# Antibody mutations against a Haloferacales metal-binding protein

The target is a metal-binding protein from Haloferacales, possibly one domain of a larger chain. The site combines several helical stretches with a loop carrying both hydrophobic residues and arginines.

Target sequence: MKKTELVHLHALLVLLSERVVDQGIVDRSYFEPYAELDVTPVSFRARRDRHEEAVLLLAALLAAAVSDEYEPPPDVETIRTESDSTPSSHSSAPSS

Starting antibody Fv: VH: QVQLQQSGPRLVRPSQTLSLTCAISGDSISSWLREWSWIRQSPSRGLEWLGRTQADLSWSNEYAVSVKSRITVNPDTSRNQFTLQLNSVTPEDTALYYCARVKLIEGSLDDFYWGQGTLVTVSS VL: QSALTQPASVSGSPGQSITISCTGTSSNIGNDGLVTWYQQHPDKAPKVLLYYTSYRASGVSSRFSGSKSGNTASLTISGLQAEDQADYHCSSLDDSLGDVFGGGTKLTVL

The two are predicted to dock like this:
């Protein structure tokens, strides 16, 4: 992914995060792990990998915030299913 | 059309605090996808980025390592402005100070707008 | 500190291409550090010309292009024009020092 495409995606995810907060799905403090990265879509001097880290983190936080599953995104080893369902662990919020 | 209007004293004595204001018109300090910065320029040091503030989810300030112990950049949403405070100044802080906005336009980081510049002399 | 080295001056004639170098270290440009180029006419604020090493700011002519290889970034101006006469500065992010700038290059159009 080109850096400009990555920055556009980063900006989109920030706008979605604002929407999720404005709708009351989570409060603003839910995004504190993202805030601690100290990189934003307008951080033009930040390296590409910093924007990529931010995008991956925001995507994970947003997925967890809007899921009917209250669990964090699952670990790989939770894929023990009746064929394809379900849930819990490798991408769990506690792990990152 | 955005304008950045700078104000503040042009002479500051050593050991005092340099304080500058950047008033914004045509845009809002609290609008998202903007970075609000202070930069200075002197003959001996050239251009130096000093610090920035951002009004989005990542509510963060960032400061240059060389001044991090002495600098504060504060947004003021009620007056639509942001300030620079630089403590314990010396004559080496004599410079032309600029405020600036970086804004995403159509998904690119290319709208850089600069204030008019303020020459600050630090001298006894 | 200026960890970035630029030539003090460069000159060229109208219509020629010129290149301004900006050399850093493995702790900035050489460590995937992205480069910003600024153009500054006399008595004016700098303006961003290129960011992310090679991306043109809005309204900047395609005559301006940027690249980097190893520890060195380059600004190339093709089809040199009289209005290109200015000072040119580069900057990058350093792992230890934060934002660092070059000393500037004065371009003279002959």
């Amino acid at each position: 992914m080109k850096k400009t495409e990555l920055v556009h995606l980063h900006a989109l995810l920030v706008l979605l995060s604002e929407r999720v907060v404005d709708q009351g799905i989570v409060d603003r403090s839910y995004f504190e792990p993202y805030a601690e990265l100290d990189v934003t879509p307008v951080s033009f001097r930040a390296r590409r990998d910093r924007h990529e880290e931010a995008v991956l983190l925001l995507a994970a936080l947003l997925a967890a915030a809007v899921s009917d599953e209250y669990e964090p995104p699952p670990d790989v080893e939770t894929i023990r299913t009746e064929s394809d369902s379900t849930p819990s662990s490798h991408s769990s919020a506690p792990s990152s | 059309q955005v304008q950045l209007q700078q104000s503040g004293p042009r002479l500051v004595r050593p050991s005092q605090t340099l304080s500058l204001t950047c008033a914004i018109s045509g845009d809002s300090i609290s609008s998202w996808l903007r970075e609000w910065s202070w930069i200075r320029q002197s003959p001996s040091r050239g251009l130096e980025w000093l610090g920035r503030t951002q009004a989005d989810l990542s509510w963060s300030n960032e400061y240059a390592v060389s001044v991090k112990s002495r600098i504060t950049v504060n947004p003021d949403t009620s007056r639509n402005q942001f300030t620079l405070q630089l403590n314990s100044v010396t004559p080496e802080d004599t410079a032309l100070y600029y405020c600036a906005r970086v804004k995403l336009i159509e998904g690119s980081l290319d709208d850089f707008y600069w204030g008019q510049g303020t020459l600050v002399t630090v001298s006894s | 500190q200026s960890a970035l080295t630029q030539p003090a001056s460069v000159s060229g004639s109208p219509g020629q291409s010129i290149t301004i170098s900006c050399t850093g270290t493995s702790s900035n440009i050489g460590n995937d550090g992205l480069v910003t180029w600024y153009q500054q006419h006399p008595d004016k604020a700098p303006k961003v010309l290129l960011y992310y090493t090679s991306y043109r700011a809005s309204g900047v002519s395609s005559r301006f292009s940027g690249s980097k290889s190893g520890n060195t970034a380059s600004l190339t101006i093709s089809g040199l024009q009289a209005e290109d006469q200015a000072d040119y500065h580069c900057s990058s992010l350093d792992d230890s020092l934060g934002d660092v700038f070059g000393g500037g290059t004065k371009l003279t159009v002959l």

Nothing here was measured: the structures and the effects on binding all come from a model. Numbering runs sequentially along each chain and follows no antibody scheme.

At the start, heavy-chain CDRs H1 and H2 lie against the target's helices, while H3 meets target Val42 and Phe44. Light-chain Asp95 and Asp99 form salt bridges with target Arg47 and Arg45, respectively. Each mutant is made from the current lead and compared with it.

## Light-chain D32E/L34Q

In CDR-L1, Asp32 grazes target Arg47 and Leu34 rests against target Lys3. Predicted binding is essentially unchanged, so the starting design stays. Glu32 brushes target Arg47 and Arg48, Gln34 only skims Lys3, and light-chain Asn31 loses its backbone hydrogen bond to Arg47. The leucine's packing seems dispensable.

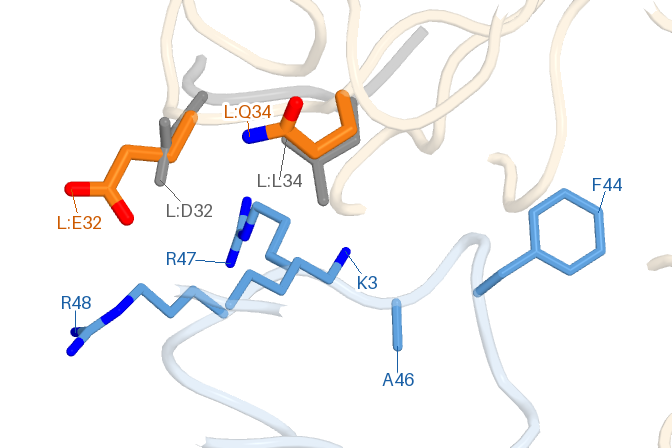
Light-chain D32E/L34Q near target Lys3, Arg47 and Arg48, with old side chains gray, new ones orange and target residues blue. Dashes in these pictures mark polar contacts in a single prediction; the text follows the consensus of the predictions, so the two can differ.

## Heavy-chain R52G/L109V

Arg52 in CDR-H2 sits near the like-charged target Arg45, and Leu109 in H3 covers target Val42 and Phe44. The modelled interface holds level, and neither mutation is kept. Glycine removes the charge conflict, while the shorter valine retains only Phe44. Heavy-chain Gln54 picks up Val42 and heavy-chain Leu104 gains target Val7 and Pro41, so neighbours may be compensating.

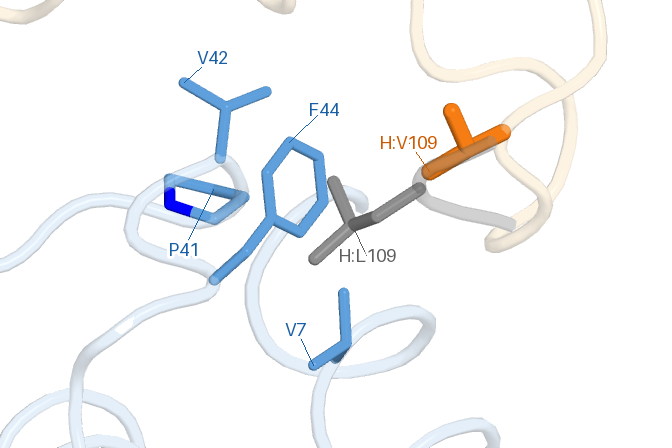
Heavy-chain L109V with target Val7, Pro41, Val42 and Phe44.

## Heavy-chain R52Q/W59F

Arg52, beside target Arg45, now changes along with its H2 neighbour Trp59, which lightly touches target Arg28. The pair is predicted to impair binding and is dropped. The antibody cannot be placed reliably, so no contacts explain the loss.

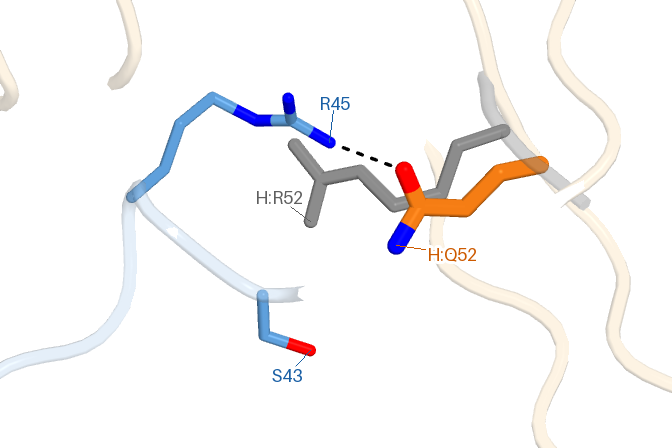
Heavy-chain R52Q with target Ser43 and Arg45.

## Heavy-chain L33W/E106H

Leu33 in H1 nestles against target Ala11, Leu15 and Pro41, whereas Glu106 in H3 has no lasting contact. These mutations are expected to hurt, and the lead stands. The bound arrangement is uncertain. Tryptophan may be too bulky for that hydrophobic patch, but its effect is not isolated.

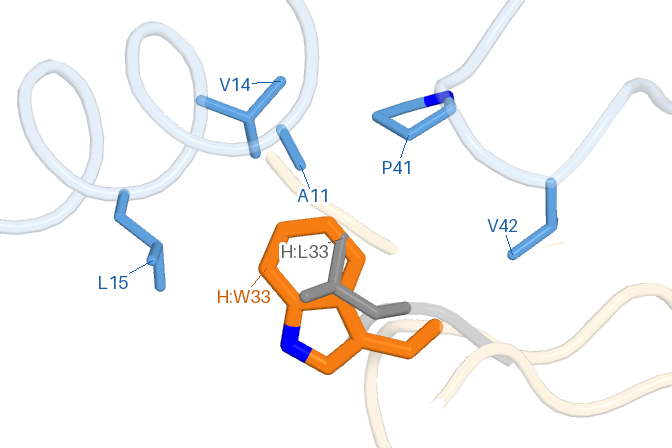
Heavy-chain L33W with target Ala11, Leu15 and Pro41.

## Heavy-chain L57T and light-chain N31P

Leu57 in H2 lies against target Val14, Ser17, Phe31 and Tyr34. Asn31 in L1 holds target Arg47 through packing and a backbone hydrogen bond. Little change in binding is predicted, and the mutant is set aside. Thr57 merely brushes target Ala35, and Pro31 disengages. New packing by heavy-chain Trp32 and Leu33 on target Ser17 and Val14 may offset the losses.

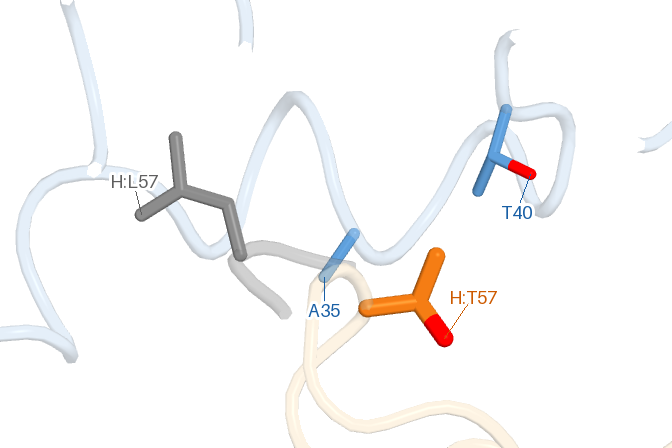
Heavy-chain L57T near target Ala35 and Thr40, with the old binder laid onto the new pose.

## Heavy-chain D56F/G107D

Asp56 in H2 skims target Arg28, Thr40 and Pro41, and Gly107 in H3 skims target His8. The expected effect is neutral, leaving the lead as it is. Phe56 packs against target Val14, Thr40, Pro41 and Val42, while Asp107 finds no steady partner. The contacts do not explain why the extra packing brings no net gain.

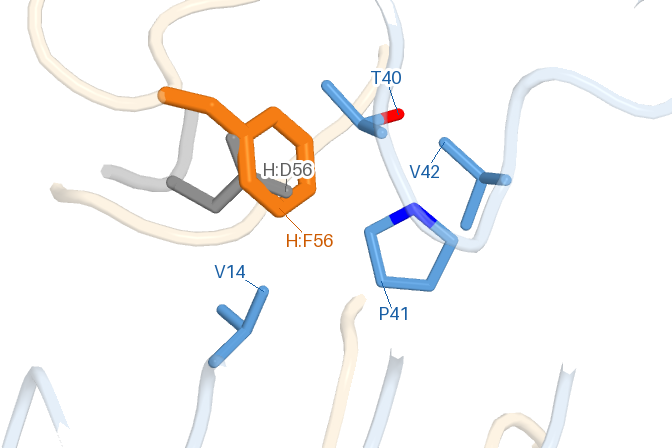
Heavy-chain D56F with target Val14, Thr40, Pro41 and Val42.

## Heavy-chain S108G

Ser108 in H3 makes no sustained contact with the target. Replacing it is predicted to improve binding, and this mutant becomes the current lead. Gly108 only grazes target His8, which hardly accounts for the gain. The effect may lie in the shapes the loop can adopt.

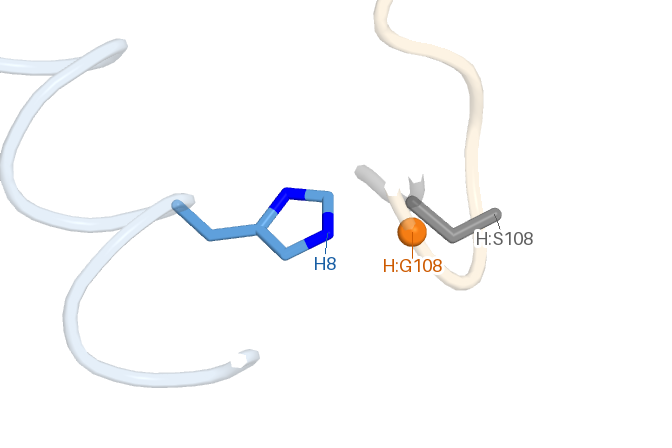
Heavy-chain S108G with target His8.

## Light-chain Y51R/D99N

Framework Tyr51 has no stable target contact, while Asp99 in L3 forms the salt bridge to target Arg45. The modelled interface deteriorates sharply, and the mutant is discarded. No dependable pose emerges. Removing an acid and adding an arginine plausibly suits this basic loop poorly, though either mutation could be responsible.

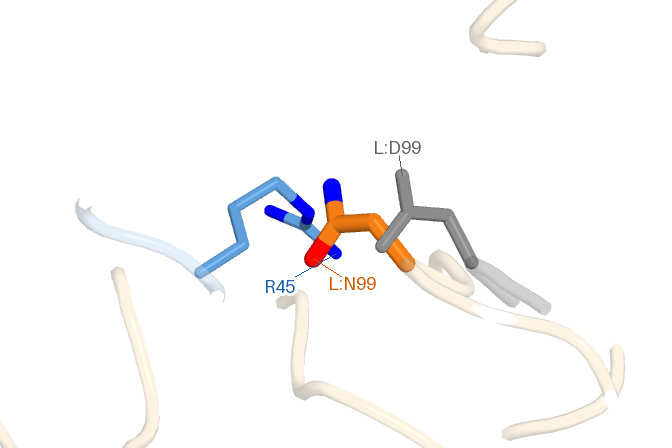
Light-chain D99N near target Arg45, with the mutant laid onto the earlier design's pose.

## Heavy-chain S58F and light-chain L34G

In the current lead, Ser58 in H2 just reaches target Arg28 and Ala35, and Leu34 in L1 leans on target Lys3. Together the mutations are expected to help, and both are carried forward.

Phe58 spreads across target Arg28, Phe31, Glu32 and Ala35. Gly34 gives up most of the Lys3 contact, and light-chain Asp32 gains a hydrogen bond to the backbone of target Arg48. The ring probably covers helical surface that serine cannot, but a more flexible L1 may also contribute.

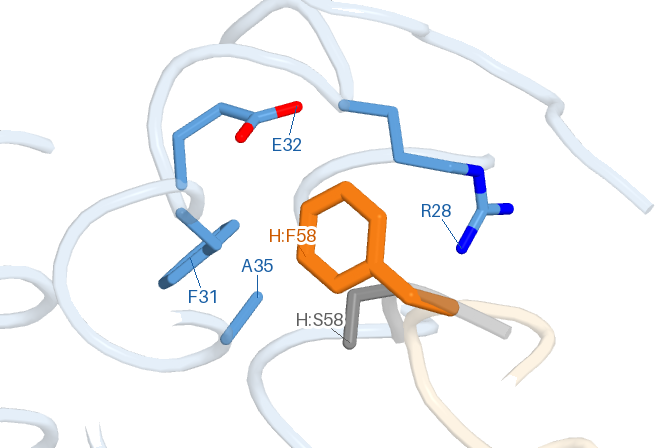
Heavy-chain S58F with target Arg28, Phe31, Glu32 and Ala35.

## Heavy-chain W32S/A55K

Trp32 in H1 rests on target Leu15 and Glu18, and Ala55 in H2 has no regular partner. The modelled interface improves, making this the current lead. Ser32 hydrogen-bonds to Glu18, and heavy-chain Leu33 takes up Leu15. A small hydroxyl may suit the glutamate better than a large ring does. Lys55 lands near the like-charged target Arg28, so its contacts suggest no benefit of its own.

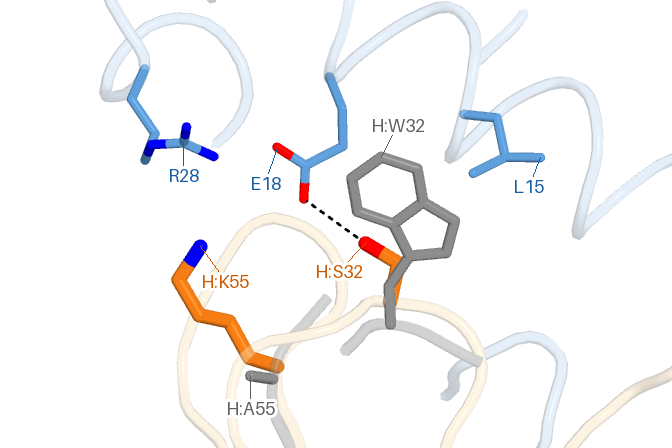
Heavy-chain W32S/A55K with target Leu15, Glu18 and Arg28.

## Heavy-chain G108N and light-chain L93Q

Gly108 in H3 brushes target His8, and Leu93 in L3 lies against target Arg45 and Ala46. This combination is predicted to improve binding and is adopted. Asn108 hydrogen-bonds to target Thr4, Gln93 stays against Arg45, and heavy-chain Leu104 gains target Pro41. The new bond could be responsible, as could a more polar neighbour for the arginine.

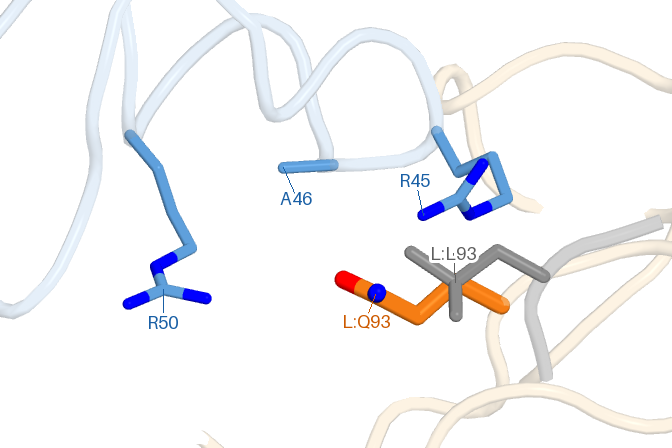
Light-chain L93Q with target Arg45, Ala46 and Arg50.

## Heavy-chain R52S/F58L

Arg52 still faces target Arg45, and Phe58 covers target Arg28, Phe31, Glu32 and Ala35. Changing both is expected to hurt, so the lead keeps them. Ser52 makes no steady contact, Leu58 loses Phe31, and the antibody shifts on the target. Lost aromatic packing may outweigh any relief of charge repulsion, although Arg52 could have a structural role too.

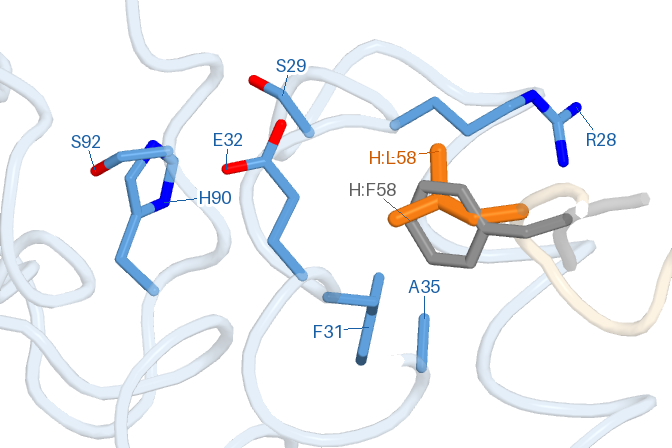
Heavy-chain F58L with target Arg28, Phe31, Glu32 and Ala35.

## Heavy-chain S31K and light-chain G33E

Ser31 in H1 has no persistent contact, while the backbone of Gly33 in L1 hydrogen-bonds to target Lys3. Here the modelled interface deteriorates, and neither mutation stays. Lys31 remains unengaged. Glu33 forms a salt bridge with Lys3 and meets target Arg47, but light-chain Asn31 and Asp32 lose their hold on target Arg47 and Arg48. The new ion pair may cost the surrounding loop its fit.

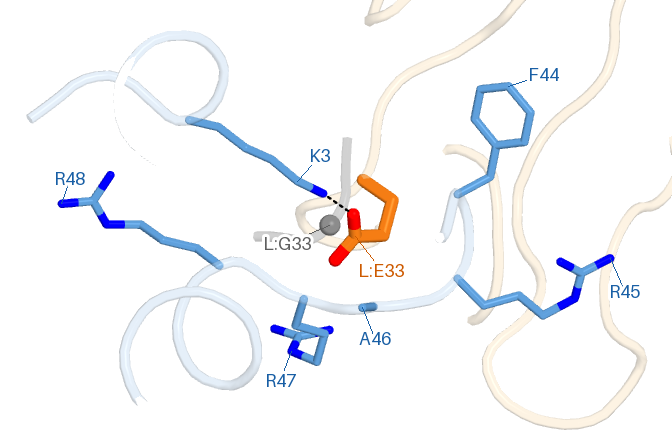
Light-chain G33E with target Lys3, Arg47 and Arg48.

## Heavy-chain N108G/D110P

Within H3, Asn108 hydrogen-bonds to target Thr4, and Asp110 lacks a steady partner. The pair is expected to help and enters the current lead.

Pro110 settles against target Phe44, the restored Gly108 skims target Thr4, Val7 and His8, and light-chain Tyr52 gains Val7. The Thr4 bond is gone, as are the bond and packing between light-chain Asp32 and target Arg48. Proline plausibly gives Phe44 a nonpolar neighbour and restrains the loop, though it is never tested alone.

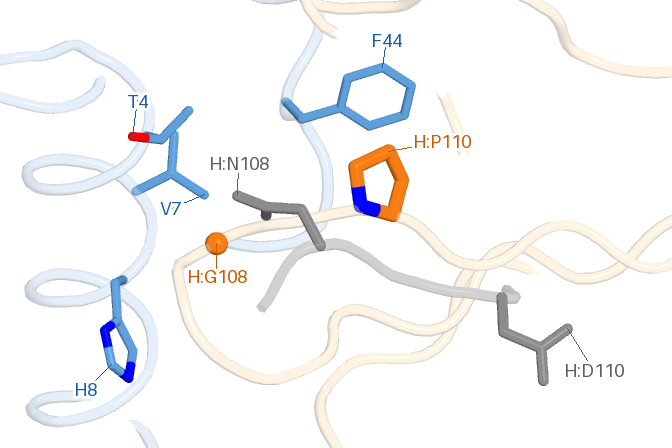
Heavy-chain N108G/D110P near target Thr4, Val7, His8 and Phe44, with the old binder laid onto the new pose.

## Heavy-chain K55Q and light-chain D32Y

Lys55 in H2 sits near target Arg28, and Asp32 in L1 lightly touches target Lys3 and Arg48. The mutant is predicted to impair binding and goes no further. Gln55 grazes target Glu18 and Arg28, and Tyr32 lies against target Arg47. Meanwhile, light-chain Asn31 loses Arg47, light-chain Gly33 loses its bond to Lys3, and heavy-chain Pro110 leaves target Phe44. The bulky tyrosine may be displacing its neighbours.

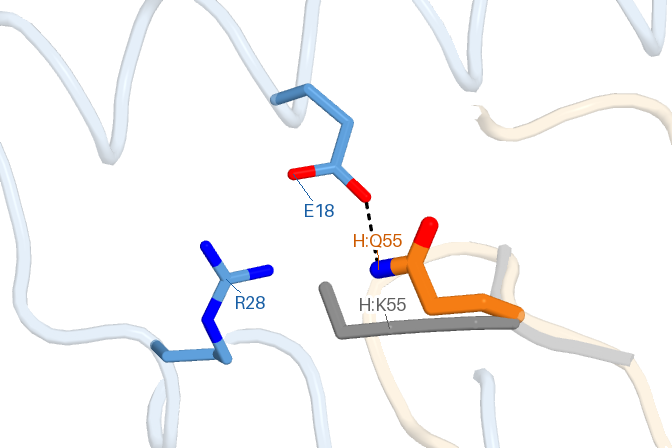
Heavy-chain K55Q with target Glu18 and Arg28.

## Heavy-chain Q54T/G107D

Gln54 in H2 rests on target Thr40, and Gly107 in H3 brushes target Thr4 and His8. Predicted binding stays about level, so the lead is retained. Thr54 only skims target Thr40 and Val42, and Asp107 keeps the glycine's light contacts. Aspartate at 107 has now appeared in two neutral mutants, suggesting that it is tolerated there.

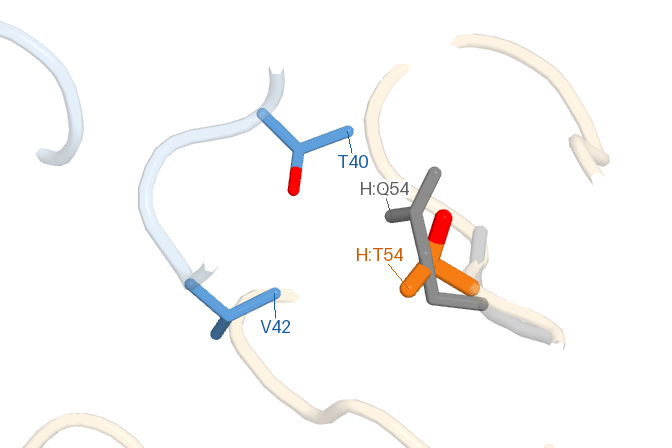
Heavy-chain Q54T with target Thr40 and Val42.

## Light-chain Y51F/D99E

Framework Tyr51 now grazes target Phe44, and Asp99 pairs with target Arg45. These mutations are expected neither to help nor to hurt, and are not kept. Phe51 makes the same slight contact, and Glu99 preserves the salt bridge while packing against Arg45. Set beside Y51R/D99N, this suggests that charge matters more than exact shape at one or both positions.

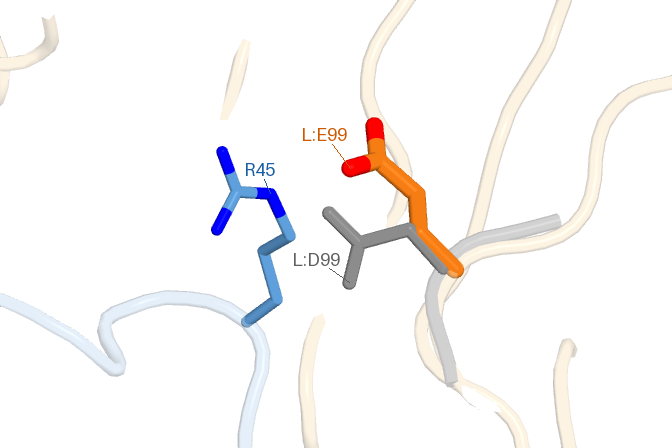
Light-chain D99E with target Arg45.

## Heavy-chain E35P/S60F

Glu35 in H1 lies against target Val42, and Ser60 in H2 just touches target Thr40. The modelled interface deteriorates badly, and the lead is unchanged. Pro35 keeps Val42, and Phe60 reaches target Tyr34, Ala35, Asp38 and Thr40, but heavy-chain Asp56 and light-chain Asn31 and Tyr52 each lose packing. The contacts do not fully explain so large a drop. Proline might distort the backbone, or the ring might crowd H2.

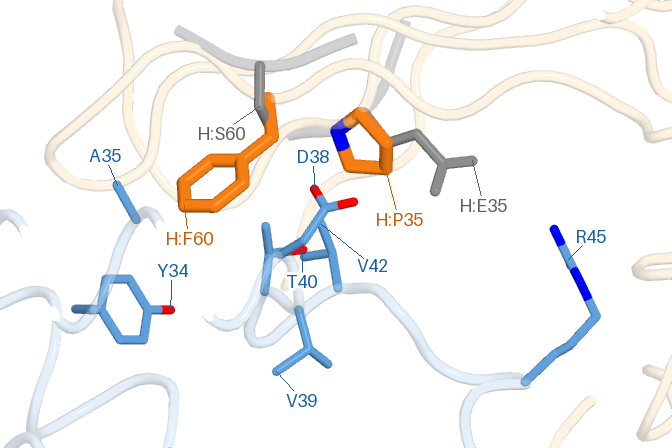
Heavy-chain E35P/S60F with target Tyr34, Ala35, Asp38, Thr40 and Val42.

## The best design and what the target wants

The best design carries heavy-chain W32S/A55K/S58F/S108G/D110P and light-chain L34G/L93Q. It is predicted to bind far better than the start, and its interface is modelled with confidence.

Final sequence: VH: QVQLQQSGPRLVRPSQTLSLTCAISGDSISSSLREWSWIRQSPSRGLEWLGRTQKDLFWSNEYAVSVKSRITVNPDTSRNQFTLQLNSVTPEDTALYYCARVKLIEGGLPDFYWGQGTLVTVSS VL: QSALTQPASVSGSPGQSITISCTGTSSNIGNDGGVTWYQQHPDKAPKVLLYYTSYRASGVSSRFSGSKSGNTASLTISGLQAEDQADYHCSSQDDSLGDVFGGGTKLTVL

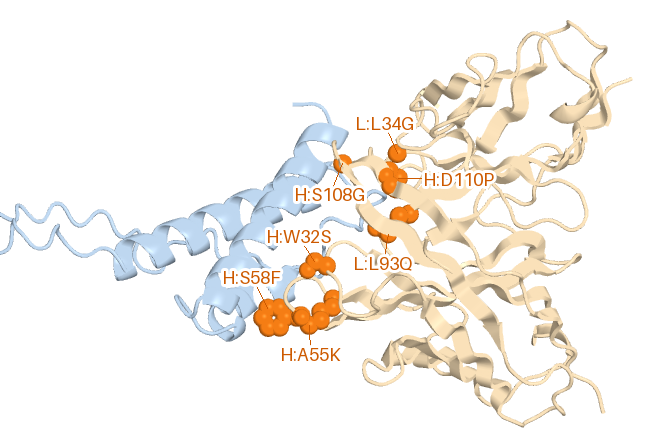
The whole final complex, with the target pale blue, the binder pale orange and side chains that differ from the start as orange spheres.

The predictions favor nonpolar side chains around target Phe44, supplied by heavy-chain Val102, Pro110 and Phe112 and light-chain Tyr52. Along the helices, they favor an aromatic ring at heavy-chain 58 against target Phe31, a small hydrogen-bonding residue at heavy-chain 32 for target Glu18, and leucine at heavy-chain 33. Glycine suits heavy-chain 108, the only position tested alone, although asparagine also appears there in an improved mutant.

For the basic loop, the favored designs keep acids at light-chain 95 and 99, facing target Arg47 and Arg45, with either aspartate or glutamate at 99. The like charges at heavy-chain 52 and 55 look like obvious things to fix, yet no mutant removing them is predicted to bind better.

The warnings all come from paired mutations and are therefore tentative. The predictions disfavor making the light chain more positive at 51 and 99, adding much bulk at heavy-chain 33 or light-chain 32 and 33, and combining proline at heavy-chain 35 with phenylalanine at heavy-chain 60. A new salt bridge or ring contact has to be weighed against what the neighbouring residues lose.